Biochemist: What are we starting from, and how does it sit?

The target is peptide methionine sulfoxide reductase MsrA from Malacoplasma penetrans: MIKKIYLAGGCFWGIEQYYNLNQKIISTNVGYLNSKIDNPTYKDVCNNITDAVEAVELTYDDQVISLNEIIDLLFKVIDPTSINKQGNDIGRQYRTGIYSRDSNELMAIQEKINELQNNYSKLIQTEVMLVDNYYLAEEYHQKYLEKNPNGYCHINLKAK

The starting design is a 67-residue minibinder: MSEYQRMFLELTPEQQQQAREFLESMRAGARAEGDPFAEDLYGDEPDPDNAFYYHDLERISSHLLNQ

Predicted structure:
Amino acid sequence: MIKKIYLAGGCFWGIEQYYNLNQKIISTNVGYLNSKIDNPTYKDVCNNITDAVEAVELTYDDQVISLNEIIDLLFKVIDPTSINKQGNDIGRQYRTGIYSRDSNELMAIQEKINELQNNYSKLIQTEVMLVDNYYLAEEYHQKYLEKNPNGYCHINLKAK
Amino acid sequence: MSEYQRMFLELTPEQQQQAREFLESMRAGARAEGDPFAEDLYGDEPDPDNAFYYHDLERISSHLLNQ
Repeated sequence: MIKKIYLAGGCFWGIEQYYNLNQKIISTNVGYLNSKIDNPTYKDVCNNITDAVEAVELTYDDQVISLNEIIDLLFKVIDPTSINKQGNDIGRQYRTGIYSRDSNELMAIQEKINELQNNYSKLIQTEVMLVDNYYLAEEYHQKYLEKNPNGYCHINLKAK
Repeated sequence: MSEYQRMFLELTPEQQQQAREFLESMRAGARAEGDPFAEDLYGDEPDPDNAFYYHDLERISSHLLNQ
């Protein structure tokens, strides 16, 4: 079945490219998730007036790659125990999270997080909640590292 | 002088050029979308009090210093 999941792991440029390079992923786009204002811009998010997170909408076939595998991949490139930052990117917009439009899916995600906790001495801070809203980021943010291969990337794109 | 201006000045000339290329890519993207703040955010002579410009300058400078 073709499914969508929303992932936050710091700067959405790196997270998008990480999954976009994976041949098992159908497509990606980037956006601002769970904003307290309508139609947030990059400026609004950087001003911390939206409470939005930088996120990647991931489209996949669950017969080709499972949600658990997608979560495992995410955890290879993020620090899931950080609060409101990833690497050198500091701010609420860079918090980690896994978001779904399906409340039953959130229970399965939380169960997976509980299993992953055994690999960490600090509490996993990765947010698990419903998508309240999702606004596509500006076009120049879409596929940014594909367009700008030498651009800023906070993660190891080759991690598996 | 702000802390993120200090971080940029600690970069090598090559790293400073990488940071400028990063900022120009942001400006080009903002201009292409018709963003009315493109010149305020990423202009050729940025306002030293422009927090948005210095947000992105701090990100790239910190990354380059910590490589």

Structural biologist: This helical binder has no reliably predicted position on the target. Every structure and binding effect here, however believable, is computed rather than measured. Each step is compared with the best design so far, the parent.

Biochemist: What do H63W and N66Q do together?

Structural biologist: The prediction is essentially unchanged, so neither is kept. Both enlarge side chains in the binder's third helix, but its placement stays too uncertain to assign contacts.

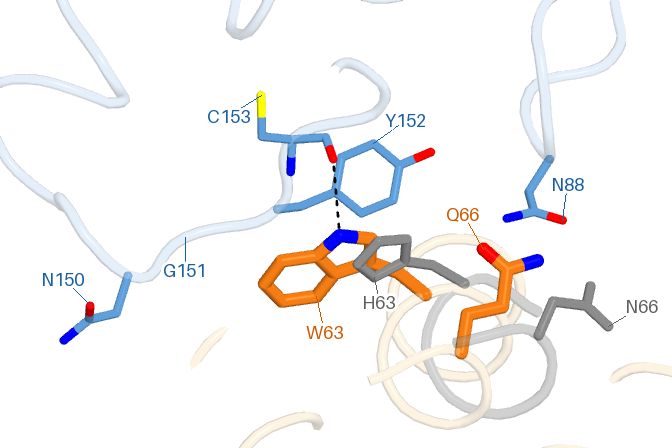
H63W and N66Q with target N88, N150, G151, Y152 and C153, showing old side chains in gray, new ones in orange and target residues in blue. These views use one predicted model apiece and draw its polar contacts as dashes; the text counts only contacts that most of the models share.

Biochemist: And F37D, in the loop after the second helix?

Structural biologist: That replacement is expected to help, and it carries forward. The binder now has a definite placement, with D37 against target K43. A small acid plausibly suits that lysine better than a phenyl ring does, although no salt bridge appears between them.

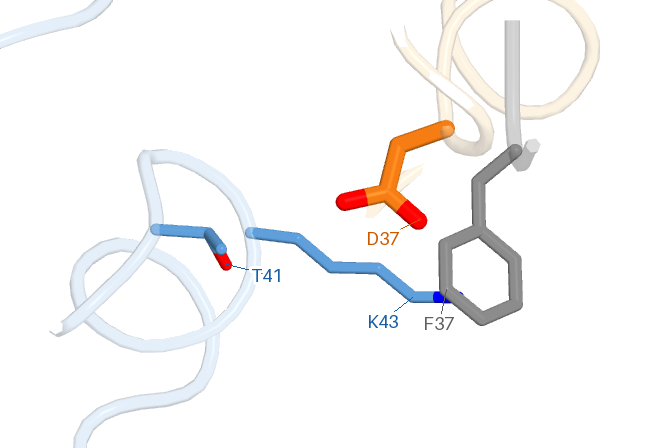
F37D with target T41 and K43.

Biochemist: What about G29A, in the second helix?

Structural biologist: It comes out ahead in the prediction and becomes the parent. Glycine only grazes target Y140, whereas alanine rests against it. The added methyl group, which may also steady the helix, seems to outweigh a lost hydrogen bond from binder S25 to target Y144.

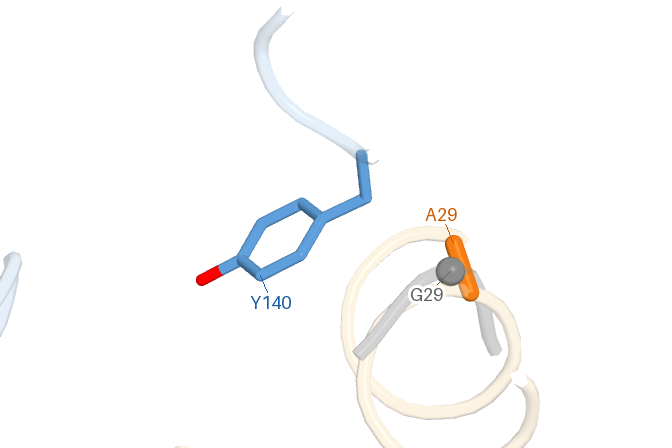
G29A with target Y140.

Biochemist: How does H55V fare in the third helix?

Structural biologist: The predicted effect is negative, so histidine stays. H55 lies against target C46 and Y94 and hydrogen-bonds to Y94, while valine keeps only the C46 contact. Losing the tyrosine probably costs more than is gained elsewhere, including a salt bridge from binder D37 to target K43.

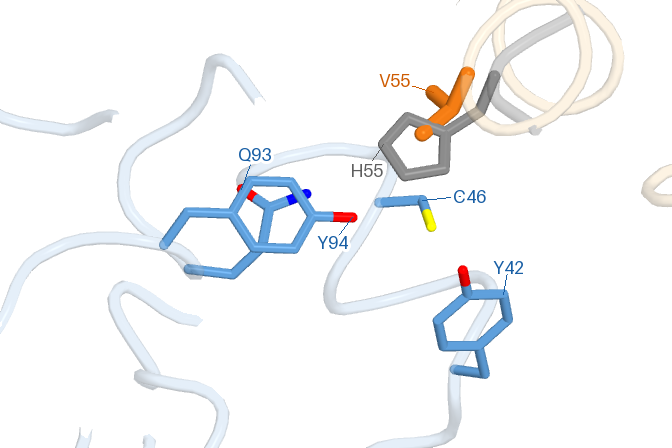
H55V with target Y42, C46, Q93 and Y94.

Biochemist: And E33R, in the second helix?

Structural biologist: It is expected to hurt badly and is dropped. E33 nestles against target E139 and Y140 and hydrogen-bonds to their backbone. With arginine, the binder has no dependable placement. The site probably wants a hydrogen-bond acceptor, a role that a carboxylate fills and arginine's side chain cannot.

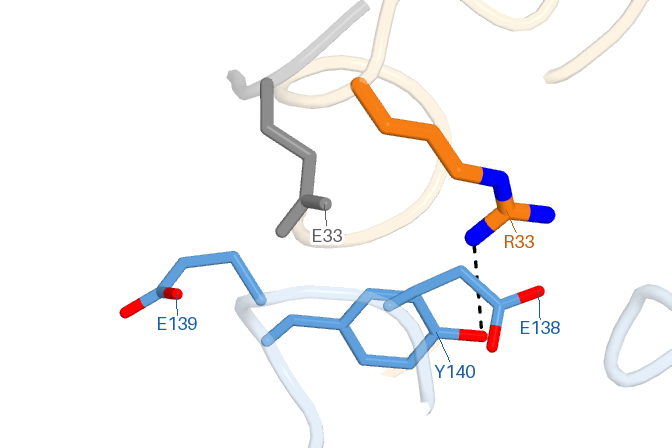
E33R with target E138, E139 and Y140.

Biochemist: What happens with R59I, in the third helix?

Structural biologist: It falls far behind in the prediction, so the parent stands. R59 touches target C11, D89, Y94 and Y152, forming a salt bridge with D89 and a hydrogen bond to Y94. Isoleucine lacks the reach, charge and donor groups, which may be why the binder's position becomes uncertain.

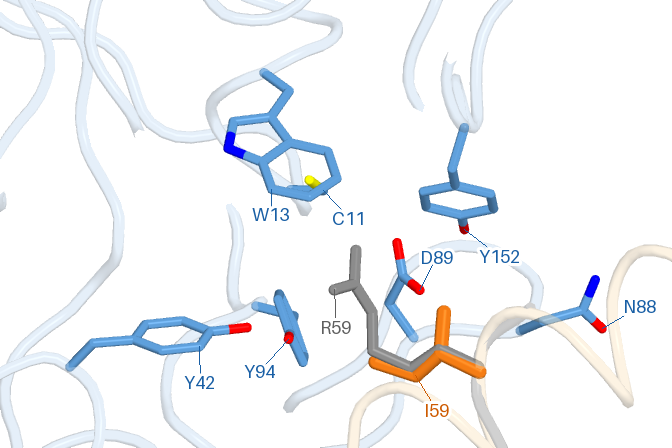
R59I with target C11, W13, Y42, N88, D89, Y94 and Y152.

Biochemist: What about the loop replacement D35I?

Structural biologist: Its predicted effect is strongly negative, and aspartate stays. D35 sits near the like charge of target E138. Isoleucine removes that repulsion and contacts E138 and Y140, but binder M26, A30 and E33 all lose their packing against Y140. Relieving one awkward contact apparently unsettles the neighboring helix.

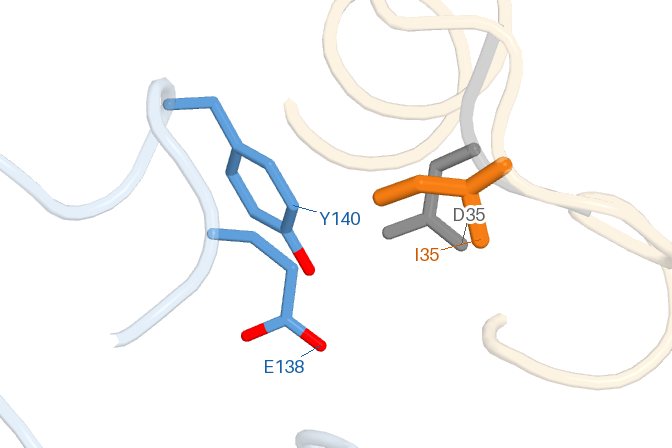
D35I with target E138 and Y140.

Biochemist: And D37E, in the same loop?

Structural biologist: That is expected to hurt greatly, so D37 remains. Aspartate leans on target K43, while glutamate leaves the binder without a clear position. The charge is identical, which suggests that side-chain length or aspartate's influence on loop shape matters.

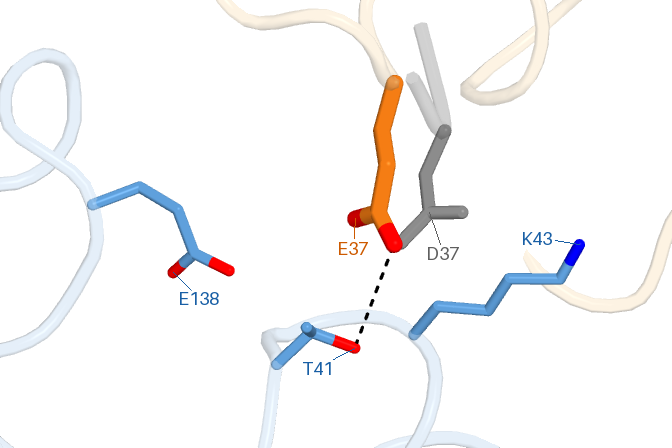
D37E with target T41, K43 and E138.

Biochemist: Back in the third helix, what does H55Y do?

Structural biologist: It comes out behind in the prediction and is set aside. Tyrosine preserves histidine's contacts with target C46 and Y94 and adds a hydrogen bond to Q93. However, binder R59 loses its packing against target D89 and Y94 and its hydrogen bond to Y94, bonding instead to target Y42. The larger ring may be displacing that arginine.

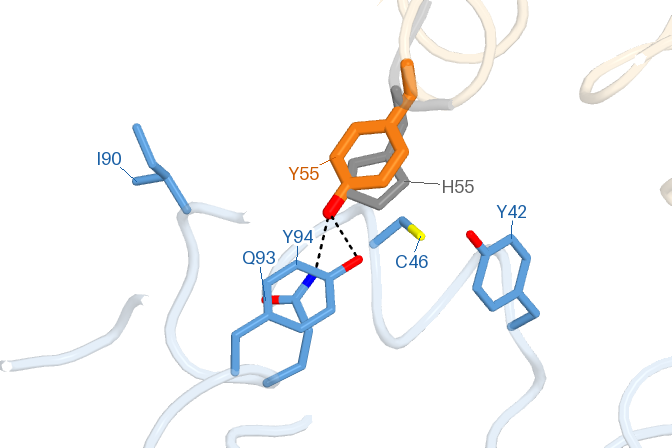
H55Y with target Y42, C46, I90, Q93 and Y94.

Biochemist: How about the step combining E33D and H63W?

Structural biologist: The predicted effect is positive, and both enter the parent. In the second helix, D33 still touches target E139 and Y140, though its backbone hydrogen bonding is now only to Y140. In the third, W63 keeps histidine's contact with target Y152 and extends its broader ring to N88. Binder F22 also gains a contact with target G151. Neither replacement appears alone, so the credit cannot be divided.

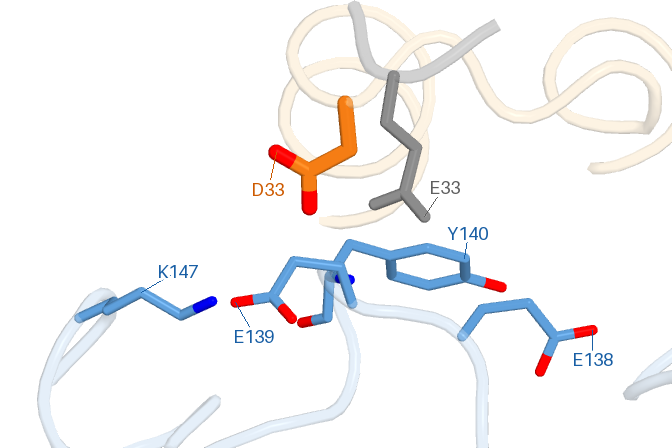
E33D with target E138, E139, Y140 and K147.

Biochemist: And N66Q by itself, near the end of the third helix?

Structural biologist: On this parent it is expected to hurt considerably, and it is discarded. Either amide hydrogen-bonds to target N88. Elsewhere, despite some new contacts, binder F22 loses target G151 and Y152, and binder M26 loses target Y42. Keeping that bond with a longer side chain may shift the whole binder.

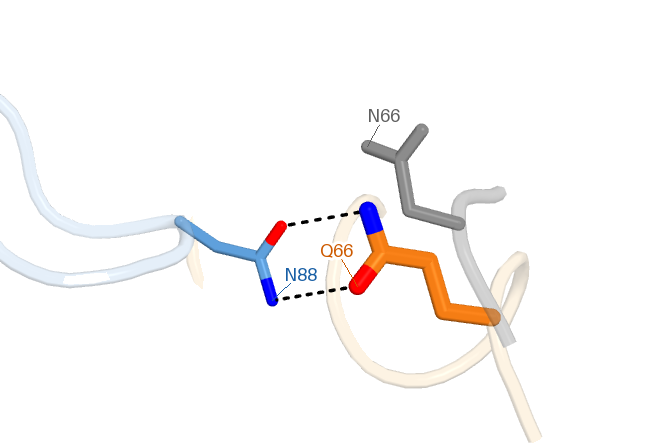
N66Q with target N88.

Biochemist: What does S62L do, one turn earlier?

Structural biologist: The prediction puts it far behind, so serine stays. S62 both touches and hydrogen-bonds to target N88, while leucine only touches it. Other contacts rearrange, with binder M26 and D35 coming away from target Y140. The missing hydroxyl and the added bulk could both contribute.

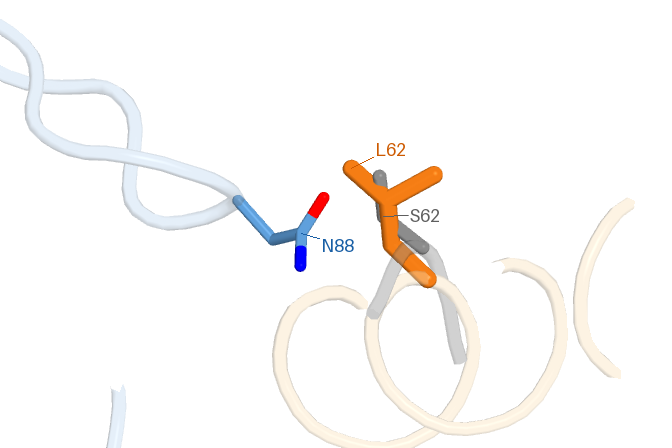
S62L with target N88.

Biochemist: And P48L, in the loop before the third helix?

Structural biologist: The predicted effect is sharply negative, and proline is retained. Neither residue makes lasting contact with the target, so local contacts do not explain it. Proline's rigidity may help position the helices, since binder F22 and M26 change target partners without it.

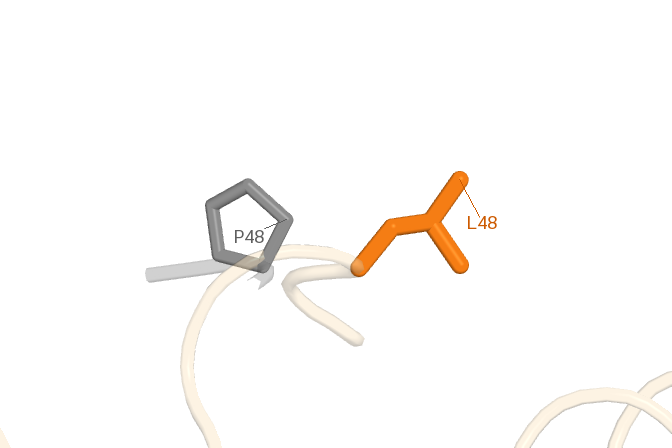
P48L, with no target residue near enough to draw.

Biochemist: What about N66S, in the third helix?

Structural biologist: It comes out about level in the prediction, and the parent keeps N66. Serine, like asparagine, hydrogen-bonds to target N88. Glutamine does too, so a short side chain seems to be what distinguishes the tolerated residues here.

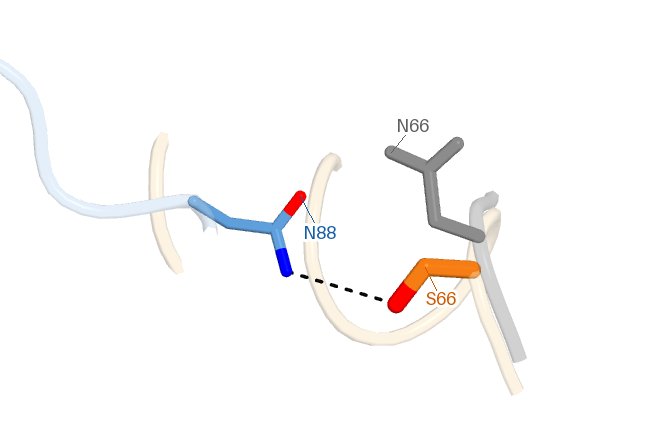
N66S with target N88.

Biochemist: Which design is best overall?

Structural biologist: The one carrying G29A, E33D, F37D and H63W. It comes out far ahead of the start in the prediction, with moderate confidence in the modelled interface.

Its sequence is: MSEYQRMFLELTPEQQQQAREFLESMRAAARADGDPDAEDLYGDEPDPDNAFYYHDLERISSWLLNQ

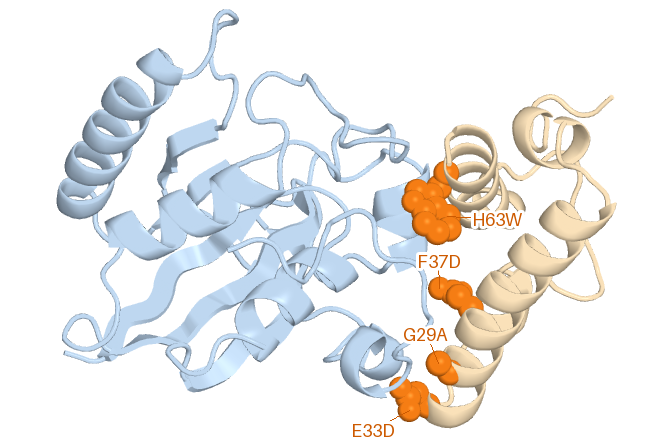
The final complex, with the target in pale blue, the binder in pale orange and the side chains that differ from the start as orange spheres.

Biochemist: So what does this target want from a binder?

Structural biologist: The predictions favor nonpolar side chains over its aromatic residues. Binder F22, I60 and W63 gather around target Y152. Binder M26 spans target W13, Y42 and Y140, with binder A30 also on Y140 and binder L41 and F52 on Y42. Alanine is preferred to glycine at binder position 29, though its Y140 contact is not evident in the final complex.

They also favor polar groups of closely matched size. On the binder, that means arginine at 59 for target D89 and Y94, histidine at 55 for C46 and Y94, an acid at 33 for the Y140 backbone, and aspartates at 37 and 40 for K43. Serine at 62 and a short polar residue at 66 suit target N88.

The predictions disfavor reversing the charge at binder position 33, lengthening the polar side chains at 37 or 66, putting valine or tyrosine at 55, and placing branched hydrophobic residues at 35, 48, 59 or 62. A replacement that looks attractive locally can still cost contacts across the rest of the modelled interface.